Researcher: The target is Protein yippee-like, from Mesangiospermae: MAEVVGPRIYSCYNCRNHVCLHDDIISKAFQGRHGRAFLFSHAMNIVVGPKEDRQLMTGLHTVADIYCGDCREVLGWKYERAYEETQKYKEGKFIFEKSKITKENW

The starting nanobody is: QVKLEESGGGLVQAGGSLRLSCAASGRTFSINTMGWFRQTPGKERELVAAIEVLSGETHYADSVKGRFTISRDNAKSTVYLQMNSLKPEDTAVYYCAAEVSPNEPYYWGPGTQVTVSS

Predicted starting complex, target first:
């Protein structure tokens, strides 16, 4: 039996708003305040908060929290800018904390 | 909370070696990066070496490349700094630090003195 497979969607853990896709994961090698975190190339239905410069151990970055567009829960952060060349792969990319998202019907 | 505790500091002659250890306890599952900073009187703390916990990627200050090696235990709760070919300029208090996320301050250990005599 053939089944049409749509995109694998993650939703906000709190309100089920669709926020990112499994196929957009760039790296699973991150951690956040609440455990495992994944780096995504794209995000949807989110609000980007105030930008702040942060001196991380990997160099200076500009980051912003990201919030669910519907319920305003903090879901992770966005790397707005990364000043070290080895870190440029993060620019414009989104971290979602695994505990803040859930699989939507897959 | 994350608690860090360093060990392994001391007095060593130039050209010698020391190995620092930093044991992490508490909410260690949330640590993204661990590293070593050092500080001499009157100056700000400077990064010496860092290791990303899940990827294992390492970062070094130019002044220690080729001489120092950061590594972590398989259990992921302890990091080490192997310091070889020590110079008097490496004399400092060495602090272990942990970074959880960009929106939190670093967690710091109390520091351990390293003194390199000529």
């Amino acid at each position: 039996m053939a089944e049409v497979v749509g995109p694998r969607i993650y939703s906000c853990y709190n309100c089920r708003n669709h926020v990112c896709l499994h196929d957009d994961i760039i790296s699973k090698a991150f951690q956040g305040r609440h455990g495992r975190a994944f780096l995504f190339s794209h995000a949807m239905n989110i609000v980007v908060g105030p930008k702040e410069d942060r001196q991380l151990m990997t160099g200076l970055h500009t980051v912003a929290d990201i919030y669910c567009g519907d319920c305003r829960e903090v879901l992770g952060w966005k790397y707005e800018r990364a000043y070290e060349e080895t870190q440029k792969y993060k620019e414009g990319k989104f971290i979602f904390e695994k505990s803040k998202i859930t699989k939507e019907n897959w | 909370q994350v608690k860090l505790e360093e060990s392994g500091g001391g007095l060593v002659q130039a050209g010698g070696s020391l190995r620092l250890s930093c044991a992490a306890s508490g909410r260690t599952f949330s640590i993204n990066t661990m590293g070593w900073f050092r500080q001499t009187p009157g100056k700000e703390r400077e990064l010496v070496a860092a290791i990303e916990v899940l990827s294992g990627e390492t970062h070094y200050a130019d002044s220690v490349k080729g001489r120092f090696t950061i590594s972590r235990d398989n259990a992921k709760s302890t990091v080490y700094l192997q310091m070889n070919s020590l110079k008097p300029e490496d004399t400092a208090v060495y602090y272990c630090a942990a970074e959880v996320s960009p929106n939190e301050p670093y967690y710091w250990g109390p520091g351990t003195q390293v003194t390199v005599s000529s």

Modeller: All the structures and outcomes here are computed predictions about the interface, not measurements.

Researcher: The first round changes the binder's Glu52 to Asp and Pro102 to Thr. What happens?

Modeller: The pair is predicted to be severely damaging. Originally, Glu52 rests against target Thr58, while Pro102 in CDR3 nestles among target Leu56, Val63 and Trp77, its backbone hydrogen-bonding to Arg54. The variant cannot be placed reliably, and neither mutation can be blamed alone.

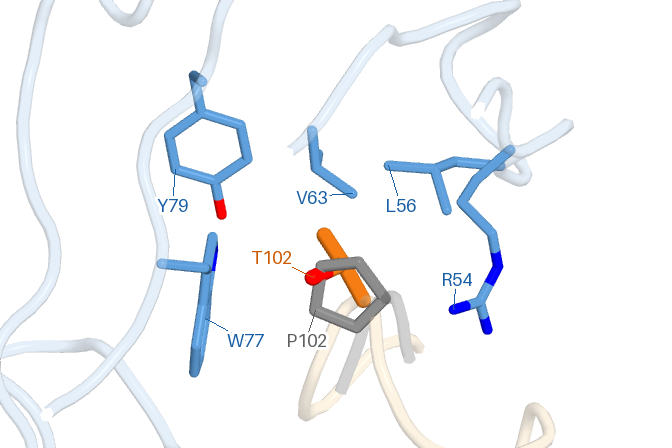
Pro102 to Thr, with the old side chain gray, the new one orange, and target residues including Leu56, Val63 and Trp77 blue. Only one of the repeated predictions is pictured each time, with dashes for its possible hydrogen bonds; the text goes by what most predictions agree on, which may be fewer bonds.

Researcher: What about Ser101 to Asn, next door?

Modeller: That gives a poorer predicted binder. Serine lies against target Trp77. Asparagine may fit less well beside that ring, but its modelled position is too uncertain to tell.

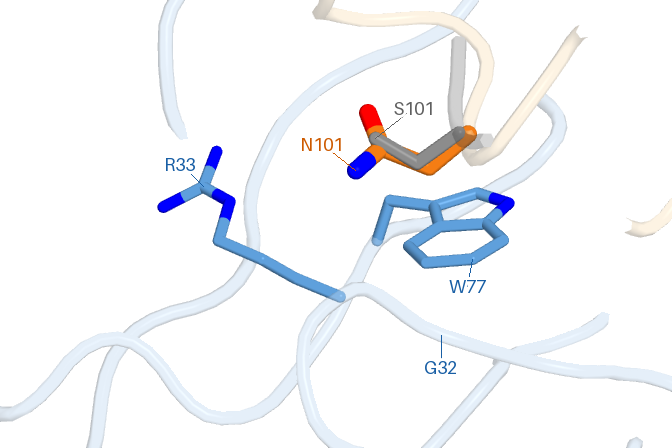
Ser101 to Asn, near target Gly32, Arg33 and Trp77.

Researcher: And Ser101 to Thr with Asn103 to Ser?

Modeller: Together they are expected to enhance affinity, and this becomes the working design. Threonine keeps the contact with target Trp77 and also reaches Gly32 and Arg33, plausibly through its extra methyl group. Position 103 gives up its hydrogen bond to target Asp65. The credit cannot be divided between them.

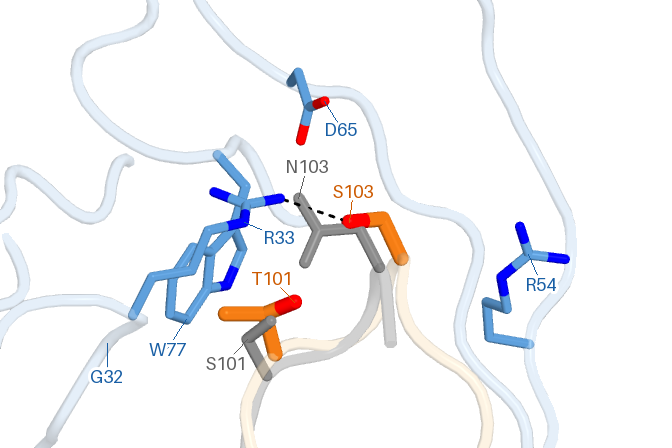
Ser101 to Thr and Asn103 to Ser, with target Arg33, Asp65 and Trp77.

Researcher: From there, Thr101 to Asp?

Modeller: Predicted affinity falls sharply. Aspartate forms a salt bridge with target Arg33 and still meets Trp77, but loses the packing against Gly32. Stripping water from a carboxylate in this spot may cost more than the charge pairing repays.

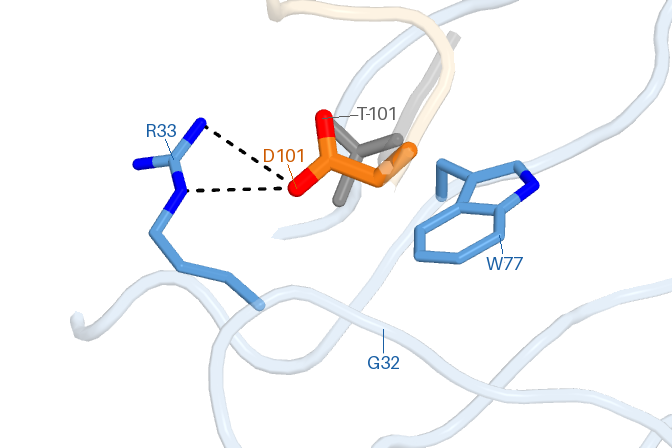
Thr101 to Asp, beside target Gly32, Arg33 and Trp77.

Researcher: In CDR1, how does Phe29 to Thr fare?

Modeller: It is predicted to be tolerated, with no clear gain, so Phe29 stays. The ring leans on target His34 and Gly35, whereas threonine only grazes Gln31 and Gly35. A new hydrogen bond from binder Ser30 to the target's Arg33 backbone may compensate.

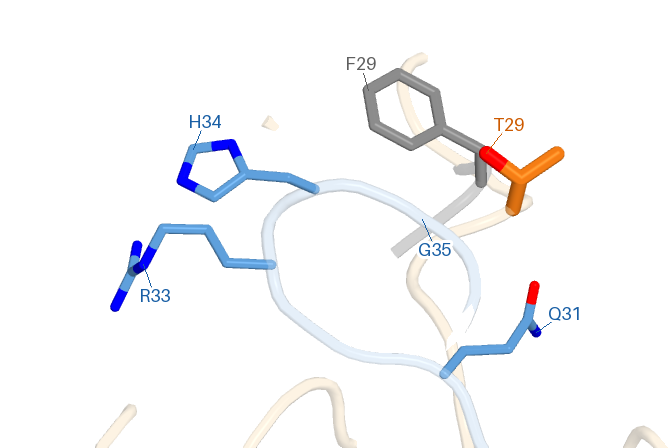
Phe29 to Thr, with target Gln31, His34 and Gly35.

Researcher: Asn32 to Arg, in the same loop?

Modeller: This is predicted to destabilize the complex greatly. Asparagine sits against target Gln31 and hydrogen-bonds to its backbone. A long, charged arginine probably cannot reproduce that close fit, though there is no dependable structure to confirm it.

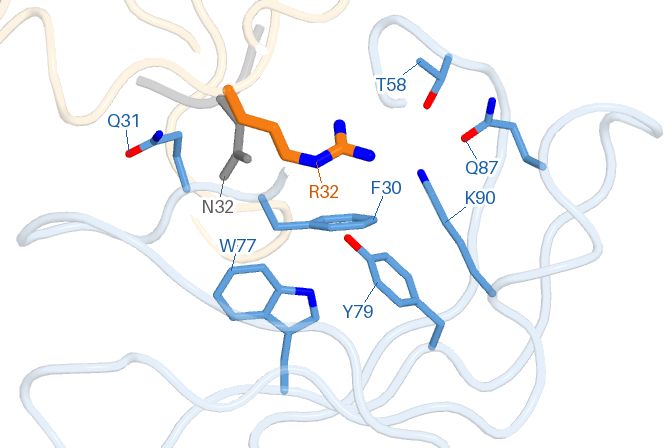
Asn32 to Arg, among target Phe30, Gln31, Trp77 and Tyr79.

Researcher: Back in CDR3, what does Tyr106 to Val do?

Modeller: It is expected to reduce affinity. Tyrosine covers target Leu56 and Met57 and hydrogen-bonds to the backbone of Gln55 and Met57, while valine scarcely reaches Gln55. Target Met57 also exchanges binder Leu47 and Ala50 for Ala97. Valine seems too short, and new hydrogen bonds from binder Ser30 do not rescue it.

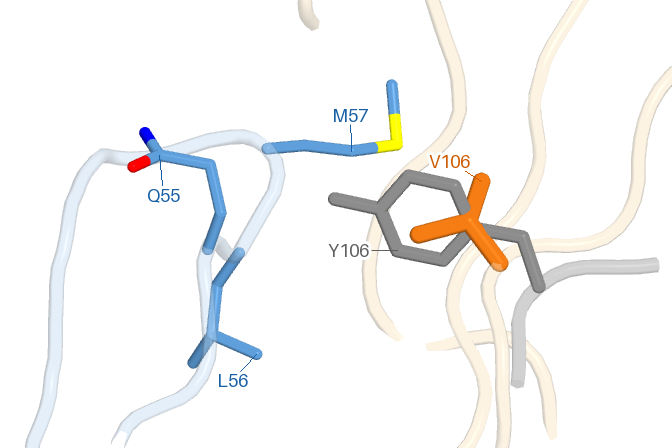
Tyr106 to Val, facing target Gln55, Leu56 and Met57.

Researcher: How about Phe29 to Tyr with Asn32 to Val?

Modeller: The result is a much poorer predicted binder, with no trustworthy placement. Valine's side chain cannot make asparagine's hydrogen bond to target Gln31, which is one possible cause. Tyrosine might also disturb the contact with target His34 and Gly35.

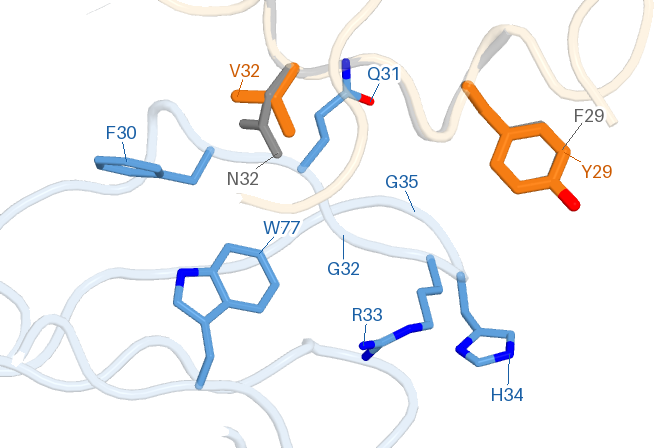
Phe29 to Tyr and Asn32 to Val, overlaid on the earlier design's pose beside target Gln31, His34 and Gly35.

Researcher: And Asn32 to Ser alone?

Modeller: That is predicted to be damaging. Serine only brushes target Gln31, losing the hydrogen bond, and the backbone bond from binder Ile31 to Gln31 goes too. Taken with arginine and valine, this suggests that the site needs both asparagine's length and its amide.

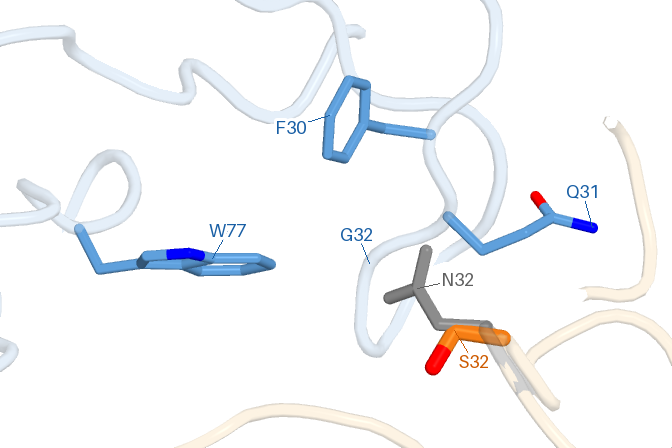
Asn32 to Ser, near target Phe30, Gln31 and Gly32.

Researcher: What comes of Leu54 to Phe in CDR2?

Modeller: A large loss of affinity is expected. Leucine lies along target Ala29, Phe30 and Gln31. A bigger, rigid ring may not fit there, although the variant's binding arrangement is unresolved.

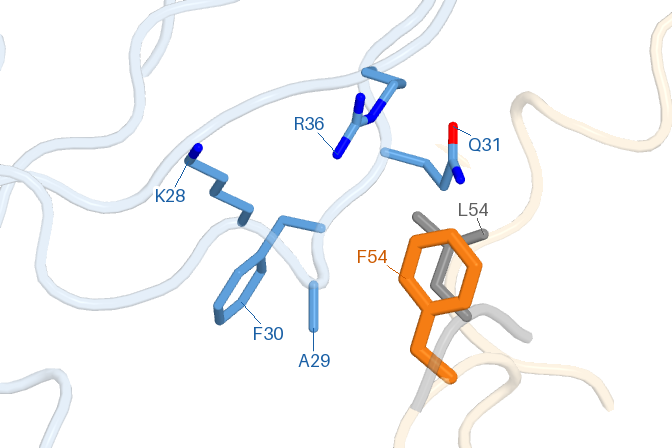
Leu54 to Phe, alongside target Ala29, Phe30 and Gln31.

Researcher: What about Tyr106 to Phe?

Modeller: It is predicted to be advantageous and joins the working design. Removing the hydroxyl sacrifices the hydrogen bonds to the target backbone, and binder Leu47 loses touch with target Met57, but the ring still covers Leu56 and Met57. Given the valine result, the ring appears to be what matters. The hydroxyl's bonds may not have repaid its removal from water.

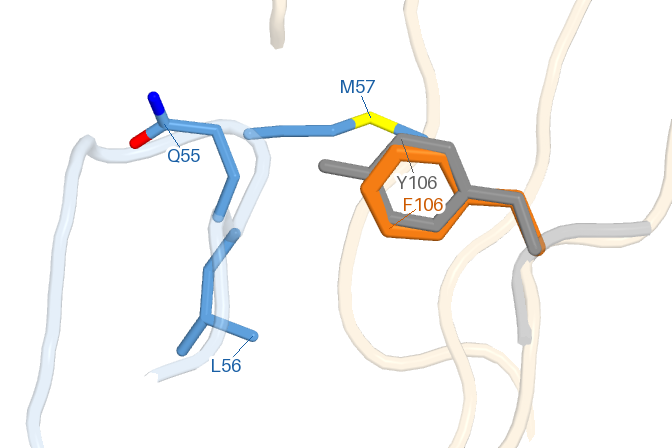
Tyr106 to Phe, facing target Gln55, Leu56 and Met57.

Researcher: Then Ser103 to Gly?

Modeller: The complex is predicted to be destabilized. Serine only skims target Arg54 and Asp65, and glycine only Arg54, so the contacts explain little. Glycine may make CDR3 too flexible.

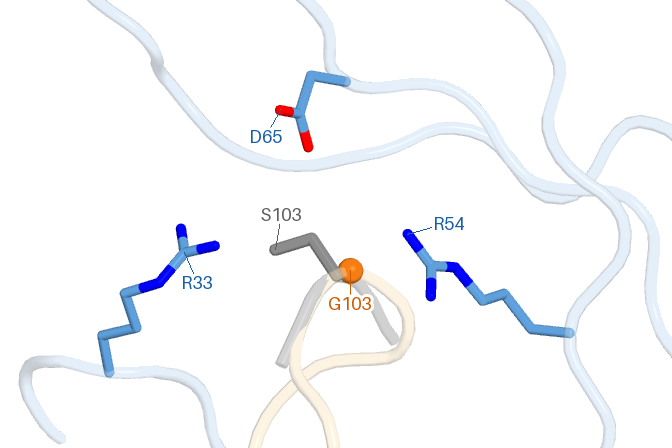
Ser103 to Gly, with target Arg33, Arg54 and Asp65.

Researcher: And its neighbour, Glu104 to Asp?

Modeller: This is a better predicted binder, and it becomes the working design. Either acid forms a salt bridge with target Arg33, so the kind of contact is unchanged. The shorter aspartate perhaps gives up less freedom in making it.

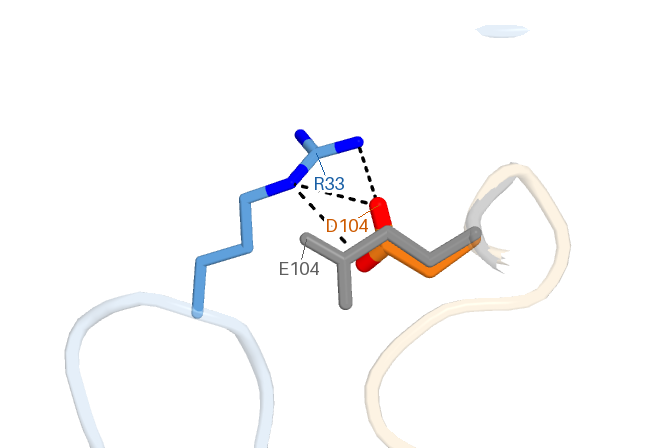
Glu104 to Asp, opposite target Arg33.

Researcher: How does Ser55 to Ala in CDR2 compare?

Modeller: Predicted affinity is essentially unchanged, so Ser55 remains. Both residues make only glancing contact with target Ala29, suggesting that the hydroxyl contributes little. Binder Asn32 gains packing against target Gln31 without evident benefit.

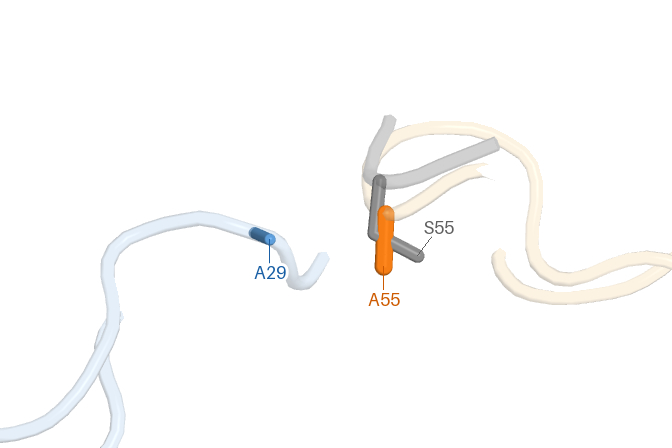
Ser55 to Ala, near target Ala29.

Researcher: What of Ile31 to Val with Ser103 to Gly?

Modeller: The combination is expected to reduce affinity. Position 31 keeps its bond to target Gln31, which uses the binder's backbone. In the current working design, however, Ser103 hydrogen-bonds to target Arg33, and glycine loses that link. Glycine's earlier result makes it the likelier cause, though valine's own effect is unknown.

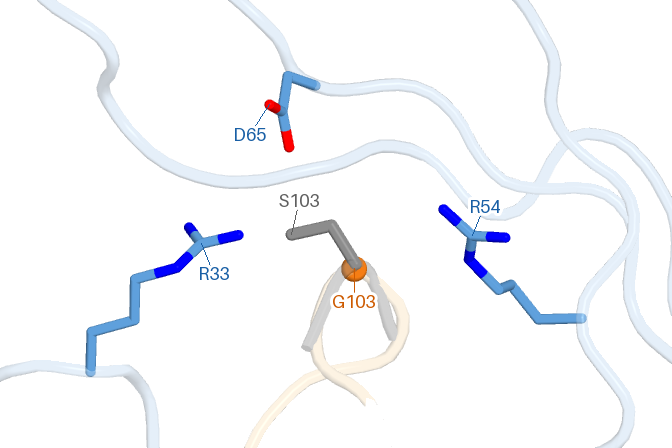
Ser103 to Gly, beside target Arg33, Arg54 and Asp65.

Researcher: Ser30 to Thr with Ala50 to Met?

Modeller: These are predicted to be highly damaging. Threonine adds target Gly32 to its Arg33 contact, and methionine adds target Thr58 to its Met57 contact. Yet binder Phe29 shifts off target His34, while binder His59 and Val100 lose target Thr58 and Arg33, respectively. Extra bulk at either position may displace useful neighbours.

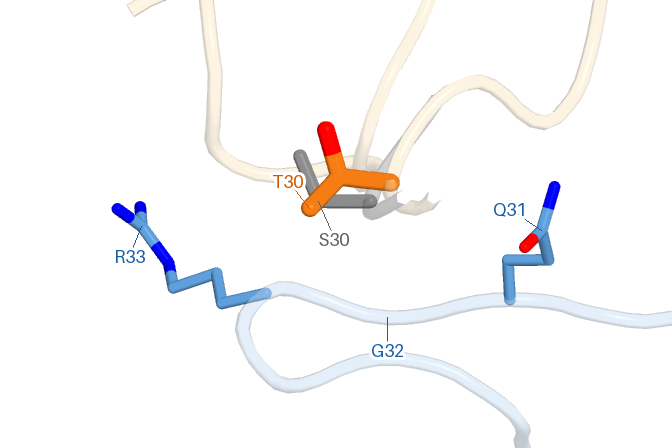
Ser30 to Thr, with target Gln31, Gly32 and Arg33.

Researcher: And Ser30 to Gly with Ser103 to Lys?

Modeller: They make a poorer predicted binder. Lysine gains salt bridges with the target's Glu52 and Asp65, packing against Val63 and a backbone hydrogen bond to Arg54. Meanwhile, target Arg33 loses its contact with binder Ser30 and its hydrogen bonds from binder Ser103 and Arg27. Those losses may outweigh the gains, but neither mutation is isolated.

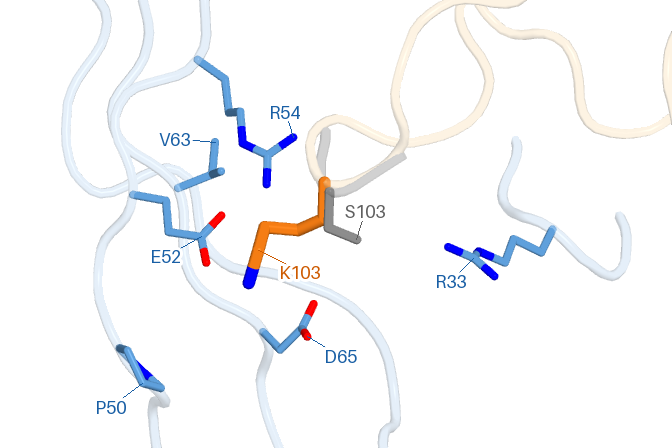
Ser103 to Lys, among target Arg33, Glu52, Arg54 and Asp65.

Researcher: Which design comes out best overall?

Modeller: The one carrying Ser101 to Thr, Asn103 to Ser, Glu104 to Asp and Tyr106 to Phe, all in CDR3. It is a far better predicted binder than the start, and its interface is modelled with confidence.

Its sequence is: QVKLEESGGGLVQAGGSLRLSCAASGRTFSINTMGWFRQTPGKERELVAAIEVLSGETHYADSVKGRFTISRDNAKSTVYLQMNSLKPEDTAVYYCAAEVTPSDPFYWGPGTQVTVSS

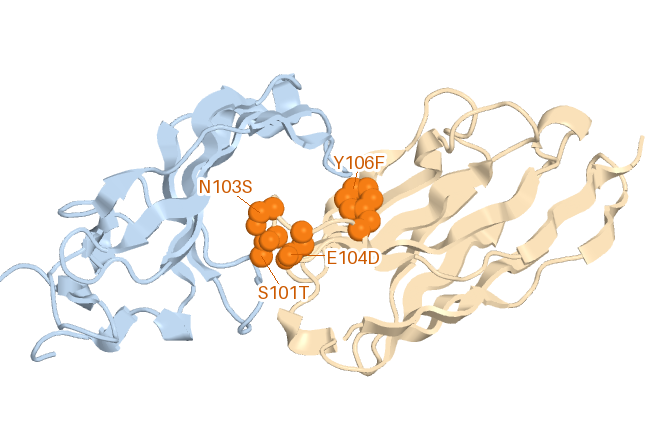
The final complex, with the target pale blue, the binder pale orange and the mutated side chains as orange spheres.

Researcher: So what does this target want from a binder?

Modeller: The predictions favor a snug, largely nonpolar cover for target Leu56 and Met57. Phenylalanine suits binder position 106, with Thr33, Phe37 and Ala50 helping to enclose the methionine and Glu99 bonding to its backbone. Target Trp77 is best served by compact, uncharged partners, here Thr101 and Pro102.

They also favor short polar side chains around target Arg33, with aspartate at binder position 104 for the salt bridge and serine at 103 for a hydrogen bond. Along target Ala29 to Gln31, they prefer the binder's Asn32 for backbone hydrogen bonding and Leu54 for packing. Binder positions 29 and 55 appear more forgiving.

The changes to avoid, on these predictions, are asparagine or aspartate at 101, glycine at 103, phenylalanine at 54, replacing Asn32 and removing the ring at 106. Even a new salt bridge can accompany weaker predicted binding, so the designs favored are those that refine the fit while preserving the packing around it.